A minibinder for the minor capsid protein of Bacillus: notebook on one design

The surface under study joins two kinds of ground. One is a greasy helical face, where the target's Leu14, Thr17, Leu21, Ile28, Ile103, Val110 and Leu114 lie exposed, with charged Asp22 and Lys99 nearby. The other is a strand, Lys61 to Trp64, whose backbone can pair with a strand of the binder. A loop around Asn9 borders the helical face. The protein is the minor capsid protein from Bacillus, or perhaps one domain of it. The binder is a 72-residue minibinder: a short N-terminal strand followed by two helices. Every structure and ranking here is computed, and nothing has been measured at the bench.

Target sequence: MAGFNVNINLSGVLNATSAALDHAQIAIDQQVLKDSNFYAPQDTGELKRSGIRASHPGSGKVIWDTKYASKVWNARRVSLDRNPNAKARWAEVAAAEHKGDWITVGQNAVNAYLRR
Starting binder sequence: MVIWLPFDFKPFRNKIKNIAKKLKEEEEEGEDKEEKEEAEKILEEIFRKVFKEFLEKILDELEESEEEEEEE

Each candidate is compared with the incumbent, the best design so far. The starting binder is the first incumbent.

Candidate 1. The replacement is M1D, at the binder's first residue, in a loop. Met1 rests against the target's Ile63 and Asp65. The candidate ranks level with the incumbent, which stays. Asp1 keeps only the contact with target Asp65. Two acids side by side should be unfavorable, but at this chain end the predicted cost is negligible.

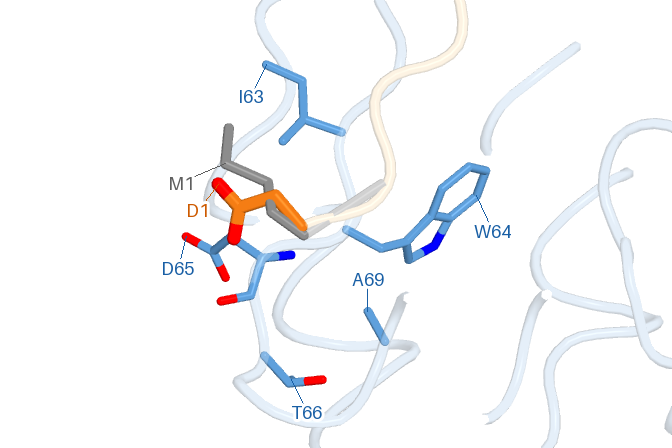
M1D in close-up, old side chain gray, new one orange and target residues blue, including Ile63, Asp65 and Thr66. These views use one predicted model apiece and draw its polar contacts as dashes; a bond that most other predictions lack is treated as absent in the text.

Candidate 2. The replacement is F47Y, in the binder's second helix. Phe47 sits on the helical face, touching the target's Thr17, Ala20, Leu21, Val110 and Leu114. The change is predicted to destabilize the complex severely, and the incumbent stays. The model finds no dependable placement for Tyr47. The added hydroxyl is probably unwelcome among these mostly greasy neighbors.

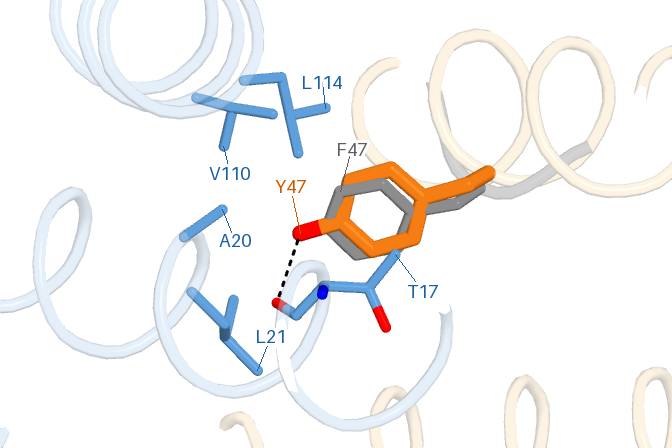
F47Y in close-up, with the target's Thr17, Ala20, Leu21, Val110 and Leu114.

Candidate 3. The replacement is I16Q, in the binder's first helix. Ile16 only grazes the target's Leu14 and Thr17. The candidate scores below the incumbent, which is kept. Gln16 gains a hydrogen bond to target Thr17, while the binder's Arg13 loses one to the backbone of target Ser18. A polar side chain may suit this spot less well than a greasy one, even with a new hydrogen bond.

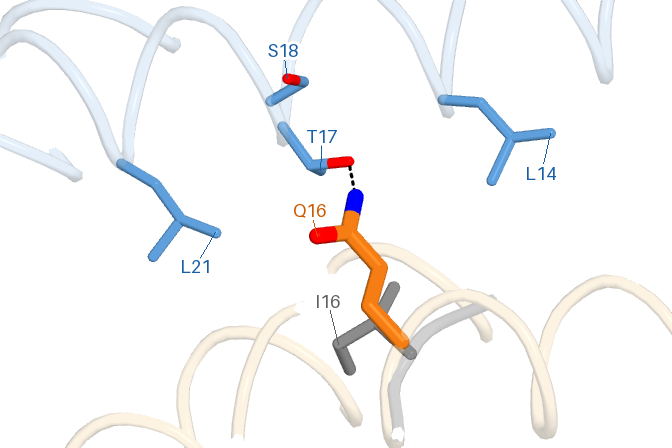
I16Q in close-up, with the target's Leu14, Thr17, Ser18 and Leu21.

Candidate 4. The replacement is K36Q, at the start of the binder's second helix. Lys36 lies against target Val6, beside the Asn9 loop. The candidate ranks higher and becomes the incumbent. Gln36 now touches target Asn9 and makes a hydrogen bond to its backbone. The binder's Glu40 gives up its own contacts with Asn9, while Glu27 reaches target Ile8 and Leu43 reaches target Leu10. An uncharged polar side chain plausibly suits this loop better than a lysine.

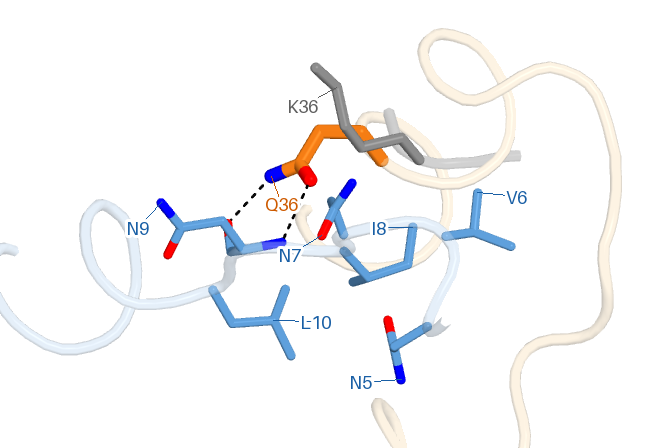
K36Q in close-up, with the target's loop residues Asn5 to Leu10.

Candidate 5. The replacement is P6S, at the end of the binder's strand. Pro6 makes only slight contact with target Gly60. A predicted loss follows, and the incumbent remains. Ser6 touches Gly60 and Lys61 just as lightly. The binder's Met1 loses its contacts with target Ile63, Asp65 and Thr66, whereas Ile3 gains a backbone pairing with target Trp64. With contacts both lost and gained, the model gives no clear reason for the drop.

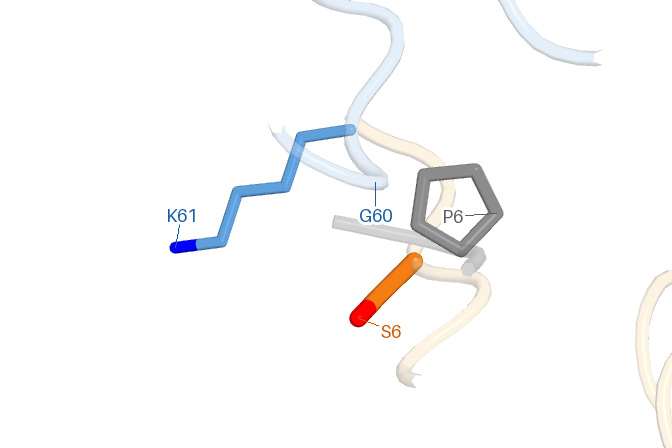
P6S in close-up, the old binder laid onto the new pose, with the target's Gly60 and Lys61.

Candidate 6. The replacement is E71N, in the binder's C-terminal tail. Glu71 has no lasting contact with the target. No change in ranking is predicted, so the incumbent holds. Asn71 does not reach the target either. Met1 of the binder loses a backbone hydrogen bond with target Thr66, with no visible effect on the ranking. A residue this far from the target probably has little say in binding.

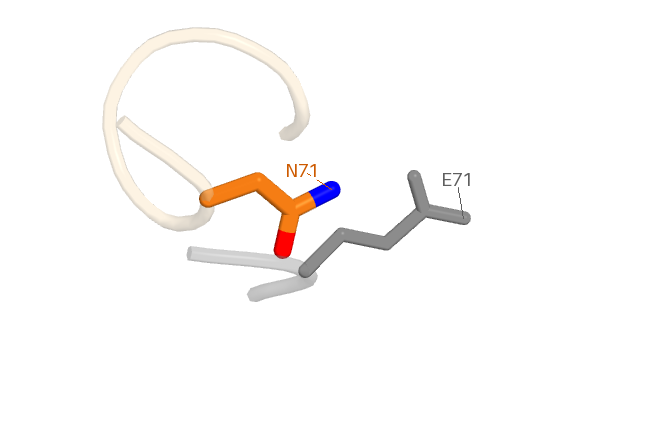
E71N in close-up, with no target residue close enough to be drawn.

Candidate 7. The replacement is I3F, in the binder's strand. Ile3 rests against the target's Lys61 and Ile63. The candidate and the incumbent come out even, and the incumbent is retained. Phe3 turns up in a different place, against target Val32 and Ala91, with its backbone paired to target Val62. Met1 moves over to target Trp64 and Ala69. Both side chains are greasy, which may be why the larger one is tolerated.

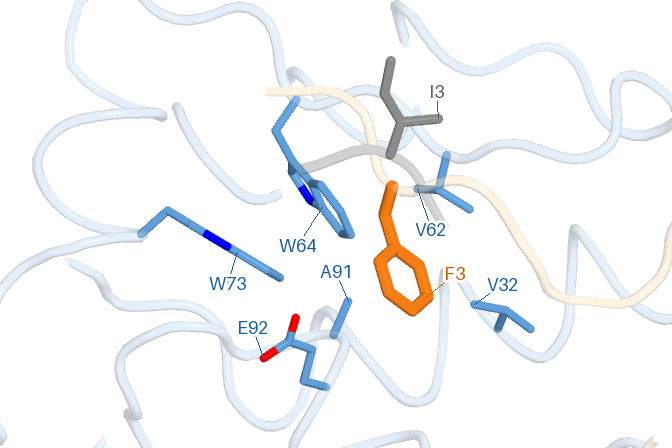
I3F in close-up, the old binder laid onto the new pose, with target residues including Val32, Val62, Trp64 and Ala91.

Candidate 8. The replacement is R13L, in the binder's first helix. Arg13 forms a salt bridge with target Asp22, hydrogen bonds to the side chain and backbone of target Ser18, and a contact with target Leu21. The candidate falls far below the incumbent, which stays. Leu13 still touches Ser18 and Leu21, but the salt bridge and hydrogen bonds are gone. An uncharged side chain cannot answer the acid of Asp22, the likeliest reason for the large loss.

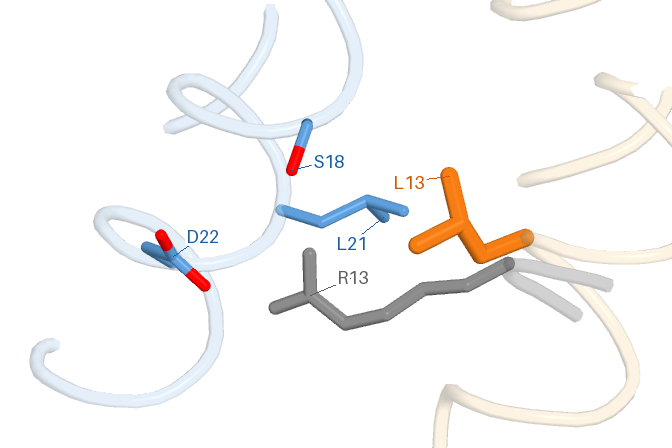
R13L in close-up, with the target's Ser18, Leu21 and Asp22.

Candidate 9. The replacement is E63W, late in the binder's second helix. Glu63 forms a salt bridge with target Lys99. The change is predicted to impair binding, and the incumbent is kept. Trp63 settles against target Glu92 and Ala95 instead, and the binder's first three residues also change partners. Losing the charge that pairs with Lys99 probably matters more than the new surface the ring covers.

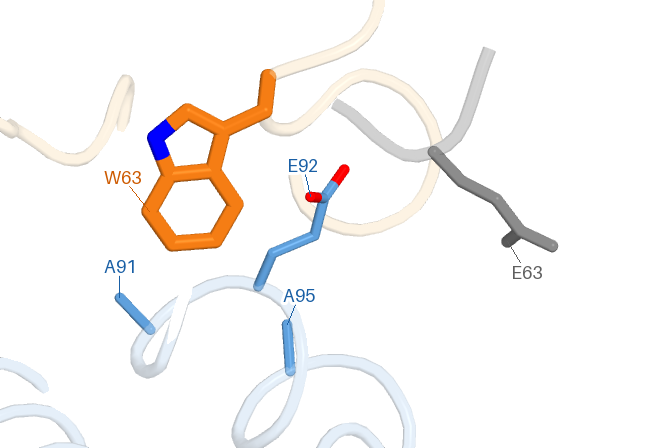
E63W in close-up, the old binder laid onto the new pose, with the target's Ala91, Glu92 and Ala95.

Candidate 10. The replacement is F7L, in the loop between the binder's strand and first helix. Phe7 touches the target's Ile28, Val32 and Trp102, and its backbone makes a hydrogen bond to target Gln25. This one scores above the incumbent and takes its place. Leu7 keeps the bond to Gln25 and the contact with Val32, gives up Ile28 and Trp102, and adds a backbone pairing with target Gly60. Ile3 of the binder now pairs with target Trp64. The smaller side chain may simply fit more easily here.

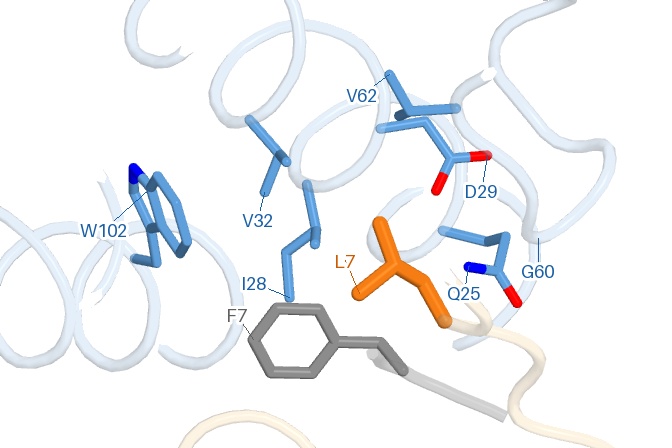
F7L in close-up, with target residues including Gln25, Ile28, Val32, Gly60 and Trp102.

Candidate 11. The replacement is E69I, in the binder's C-terminal tail. Glu69 has no lasting contact with the target. The ranking is essentially unmoved, and the incumbent stays. Ile69 finds no partner on the target, and the one new contact, between binder Lys24 and target Ile8, lies elsewhere. Out here, swapping a charge for a greasy side chain appears to be neutral.

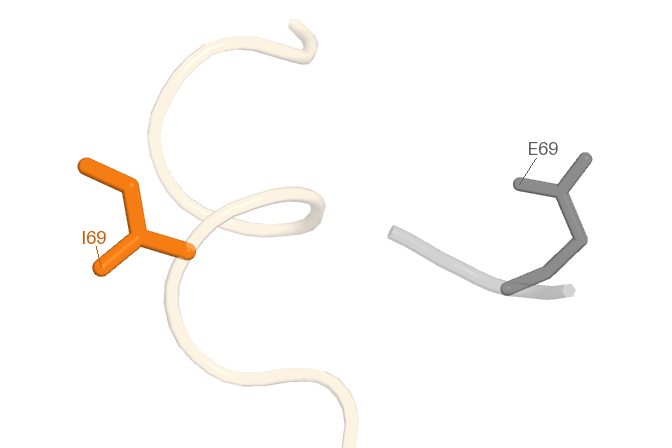
E69I in close-up, the old binder laid onto the new pose, with no target residue close enough to be drawn.

Candidate 12. The replacement is L55A, in the binder's second helix. Leu55 fits against the target's Ile28 and Ile103. The predicted loss is large, and the incumbent remains. The model cannot place Ala55 reliably. Alanine is probably too small to fill the space between the helices as leucine does.

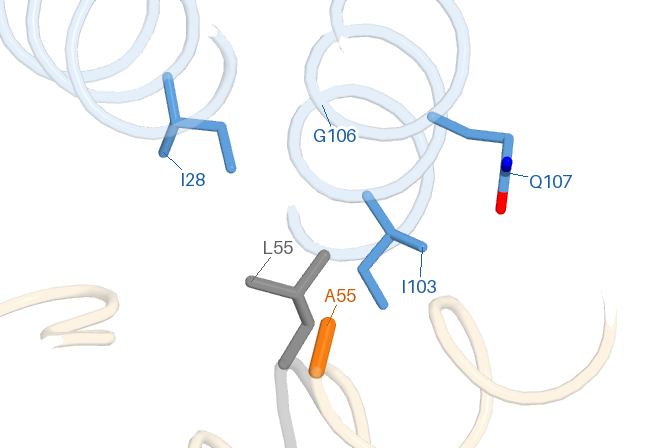
L55A in close-up, with the target's Ile28, Ile103, Gly106 and Gln107.

Candidate 13. The replacement is F47L, returning to the position of candidate 2. In the present incumbent, Phe47 touches the target's Thr17, Leu21, Val110 and Leu114. The candidate ranks far lower, and the incumbent stays. Leu47 holds on to Thr17 alone, and the binder's strand shifts its pairing with Trp64 from Ile3 to Val2. Leucine is greasy but smaller than phenylalanine, so lost coverage is a likely cause.

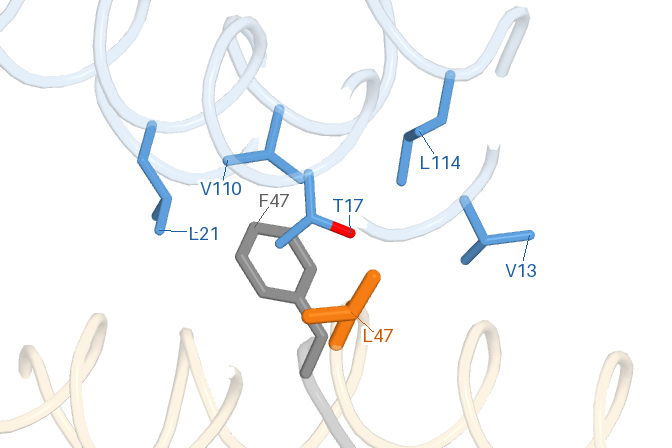
F47L in close-up, with the target's Val13, Thr17, Leu21, Val110 and Leu114.

Candidate 14. The replacement is F47M, at the same position, where Phe47 has the same four target neighbors. Again the complex is predicted to be strongly destabilized, leaving the incumbent in place. Yet Met47 touches all four of those residues. Some contacts are lost around the Asn9 loop, including the hydrogen bond from binder Gln36. The contacts at position 47 do not explain the drop, though the missing aromatic ring may.

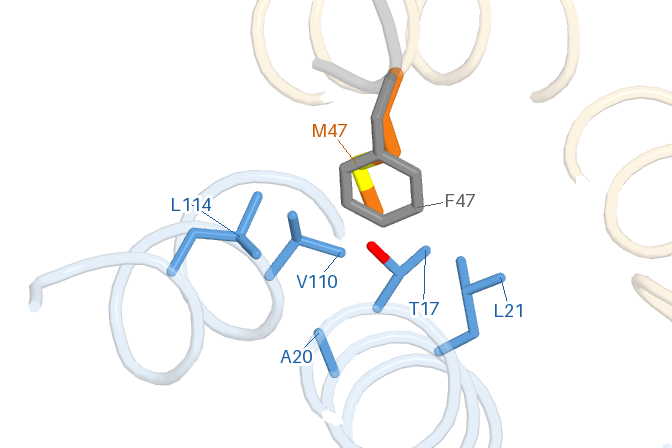
F47M in close-up, with the target's Thr17, Ala20, Leu21, Val110 and Leu114.

Candidate 15. The replacement is R13I, at the position tested in candidate 8. Arg13 still has its salt bridge with target Asp22, its hydrogen bonds to Ser18 and its contact with Leu21. The candidate ranks lower, though not as drastically as R13L, and the incumbent holds. Ile13 retains only Leu21. As with leucine, the missing positive charge opposite Asp22 is the probable cause.

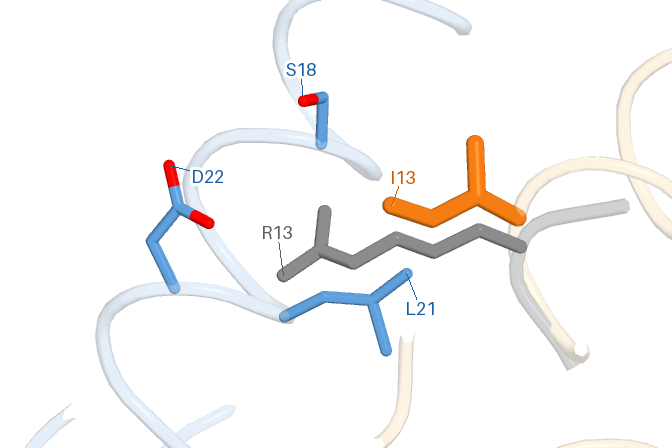
R13I in close-up, with the target's Ser18, Leu21 and Asp22.

Candidate 16. The replacement is F9E, at the start of the binder's first helix. Phe9 touches the target's Leu21, Ala24, Gln25 and Ile28, and its backbone makes a hydrogen bond to Gln25. A severe predicted loss results, and the incumbent stays. The whole pose shifts, and Glu9 is left with a hydrogen bond to target Ser18. A charged side chain is likely a poor substitute for an aromatic one beside Leu21 and Ile28.

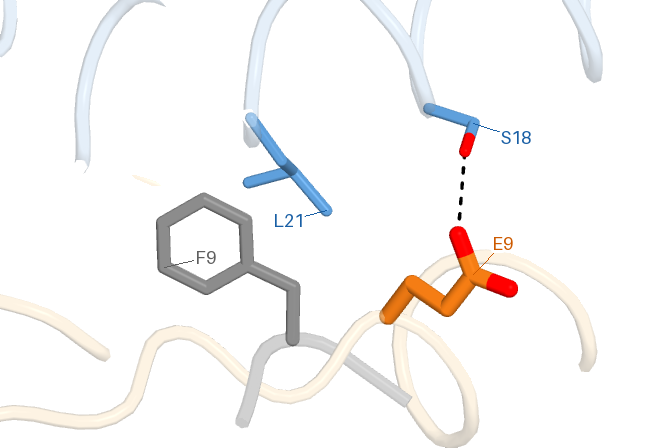
F9E in close-up, the old binder laid onto the new pose, with the target's Ser18 and Leu21.

Candidate 17. The replacement is L59M, in the binder's second helix. Leu59 lies against the target's Lys99 and Trp102. The candidate scores below the incumbent, which is retained. Met59 keeps both neighbors and adds Ile103, while the strand's pairing with Trp64 passes from Ile3 to Val2. Methionine is also greasy and touches more here, so the contacts leave the loss unexplained.

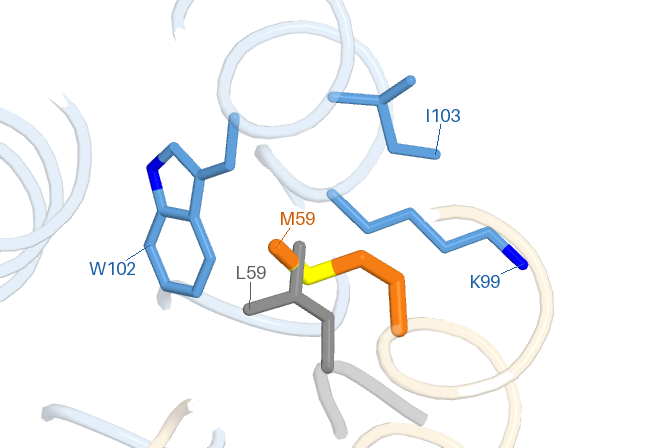
L59M in close-up, with the target's Lys99, Trp102 and Ile103.

Candidate 18. The replacement is E44L, in the binder's second helix. Glu44 comes only lightly against target Val13. The change is predicted to impair binding badly, and the incumbent remains. Leu44 does make a fuller contact with Val13, and the strand again pairs with Trp64 through Val2 rather than Ile3. The extra greasy contact evidently brings no predicted benefit, and nothing in the model shows why the cost is so high.

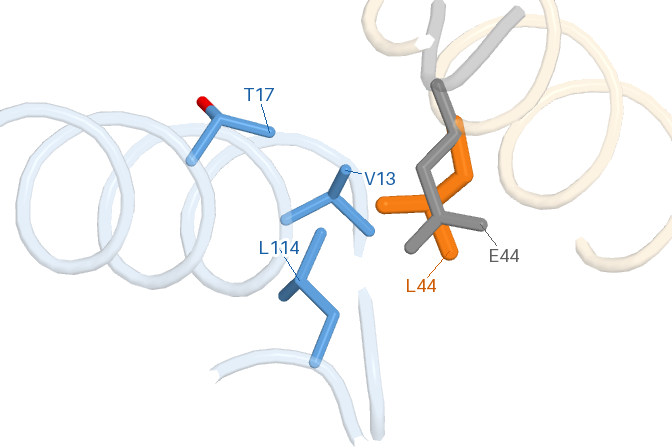
E44L in close-up, with the target's Val13, Thr17 and Leu114.

Candidate 19. The replacement is I3L, at the strand position of candidate 7. In this incumbent, Ile3 pairs through its backbone with target Trp64 and touches Trp64, Ala69, Ser70 and Trp73. The candidate ranks lower, and the incumbent is kept. Leu3 sits against target Lys61 and Ile63 instead, without the pairing. The two side chains are alike in size and greasiness, so the lost contacts around Trp64 are the likelier cause, though not a certain one.

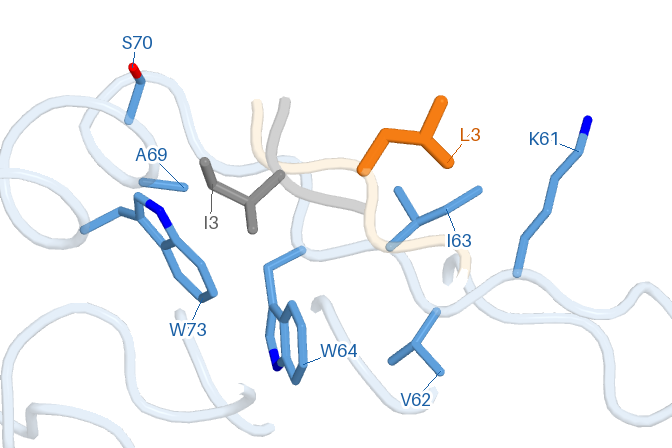
I3L in close-up, with target residues including Lys61, Ile63, Trp64, Ala69 and Trp73.

The best design overall is the incumbent carrying K36Q and F7L. It ranks far above the starting binder, and each replacement brought a plain predicted gain when it was added.

Final binder sequence: MVIWLPLDFKPFRNKIKNIAKKLKEEEEEGEDKEEQEEAEKILEEIFRKVFKEFLEKILDELEESEEEEEEE

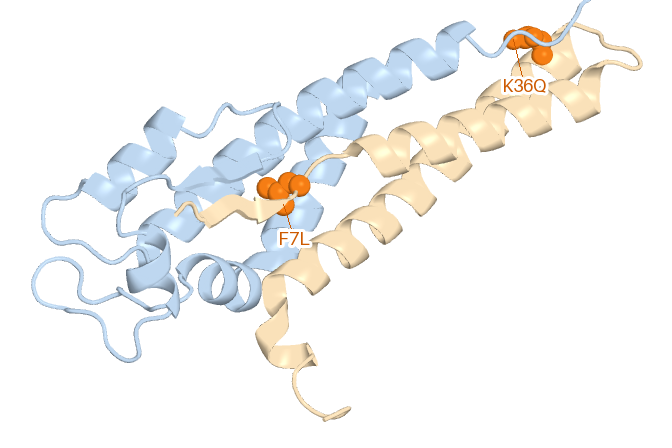
The whole final complex, target pale blue and binder pale orange, with the side chains that differ from the start as orange spheres.

What this target wants, as far as the predictions show, is a greasy core with charges matched around it. At the core, the predictions favor phenylalanine at binder position 47, facing the target's Thr17, Leu21, Val110 and Leu114: tyrosine, leucine and methionine all fare far worse. They also favor phenylalanine over glutamate at 9 and leucine over alanine at 55. Leucine at 59 and isoleucine at 16 each beat the one alternative tried, methionine and glutamine respectively.

Around the core, charge counts. Arginine at 13 faces target Asp22, and both greasy substitutes rank lower. Glutamate at 63 faces target Lys99, and tryptophan does not replace it well. By the Asn9 loop, uncharged glutamine at 36 is preferred to lysine. At 7, leucine is preferred to phenylalanine.

The strand is harder to read. Its pairing with the target shifts even when distant residues change, so small rearrangements there are weak evidence. Position 3 accepts phenylalanine in the earlier background but loses with leucine in the later one, and proline at 6 is favored over serine. The chain end at 1 and the tail at 69 and 71 tolerate the single changes tried.

The predictions advise against putting a polar or charged group into the greasy core, shrinking its large side chains, or removing a charge that has a partner on the target. They also warn against trusting added contact by itself: E44L and L59M both touch more of the target at the changed position, and both rank lower.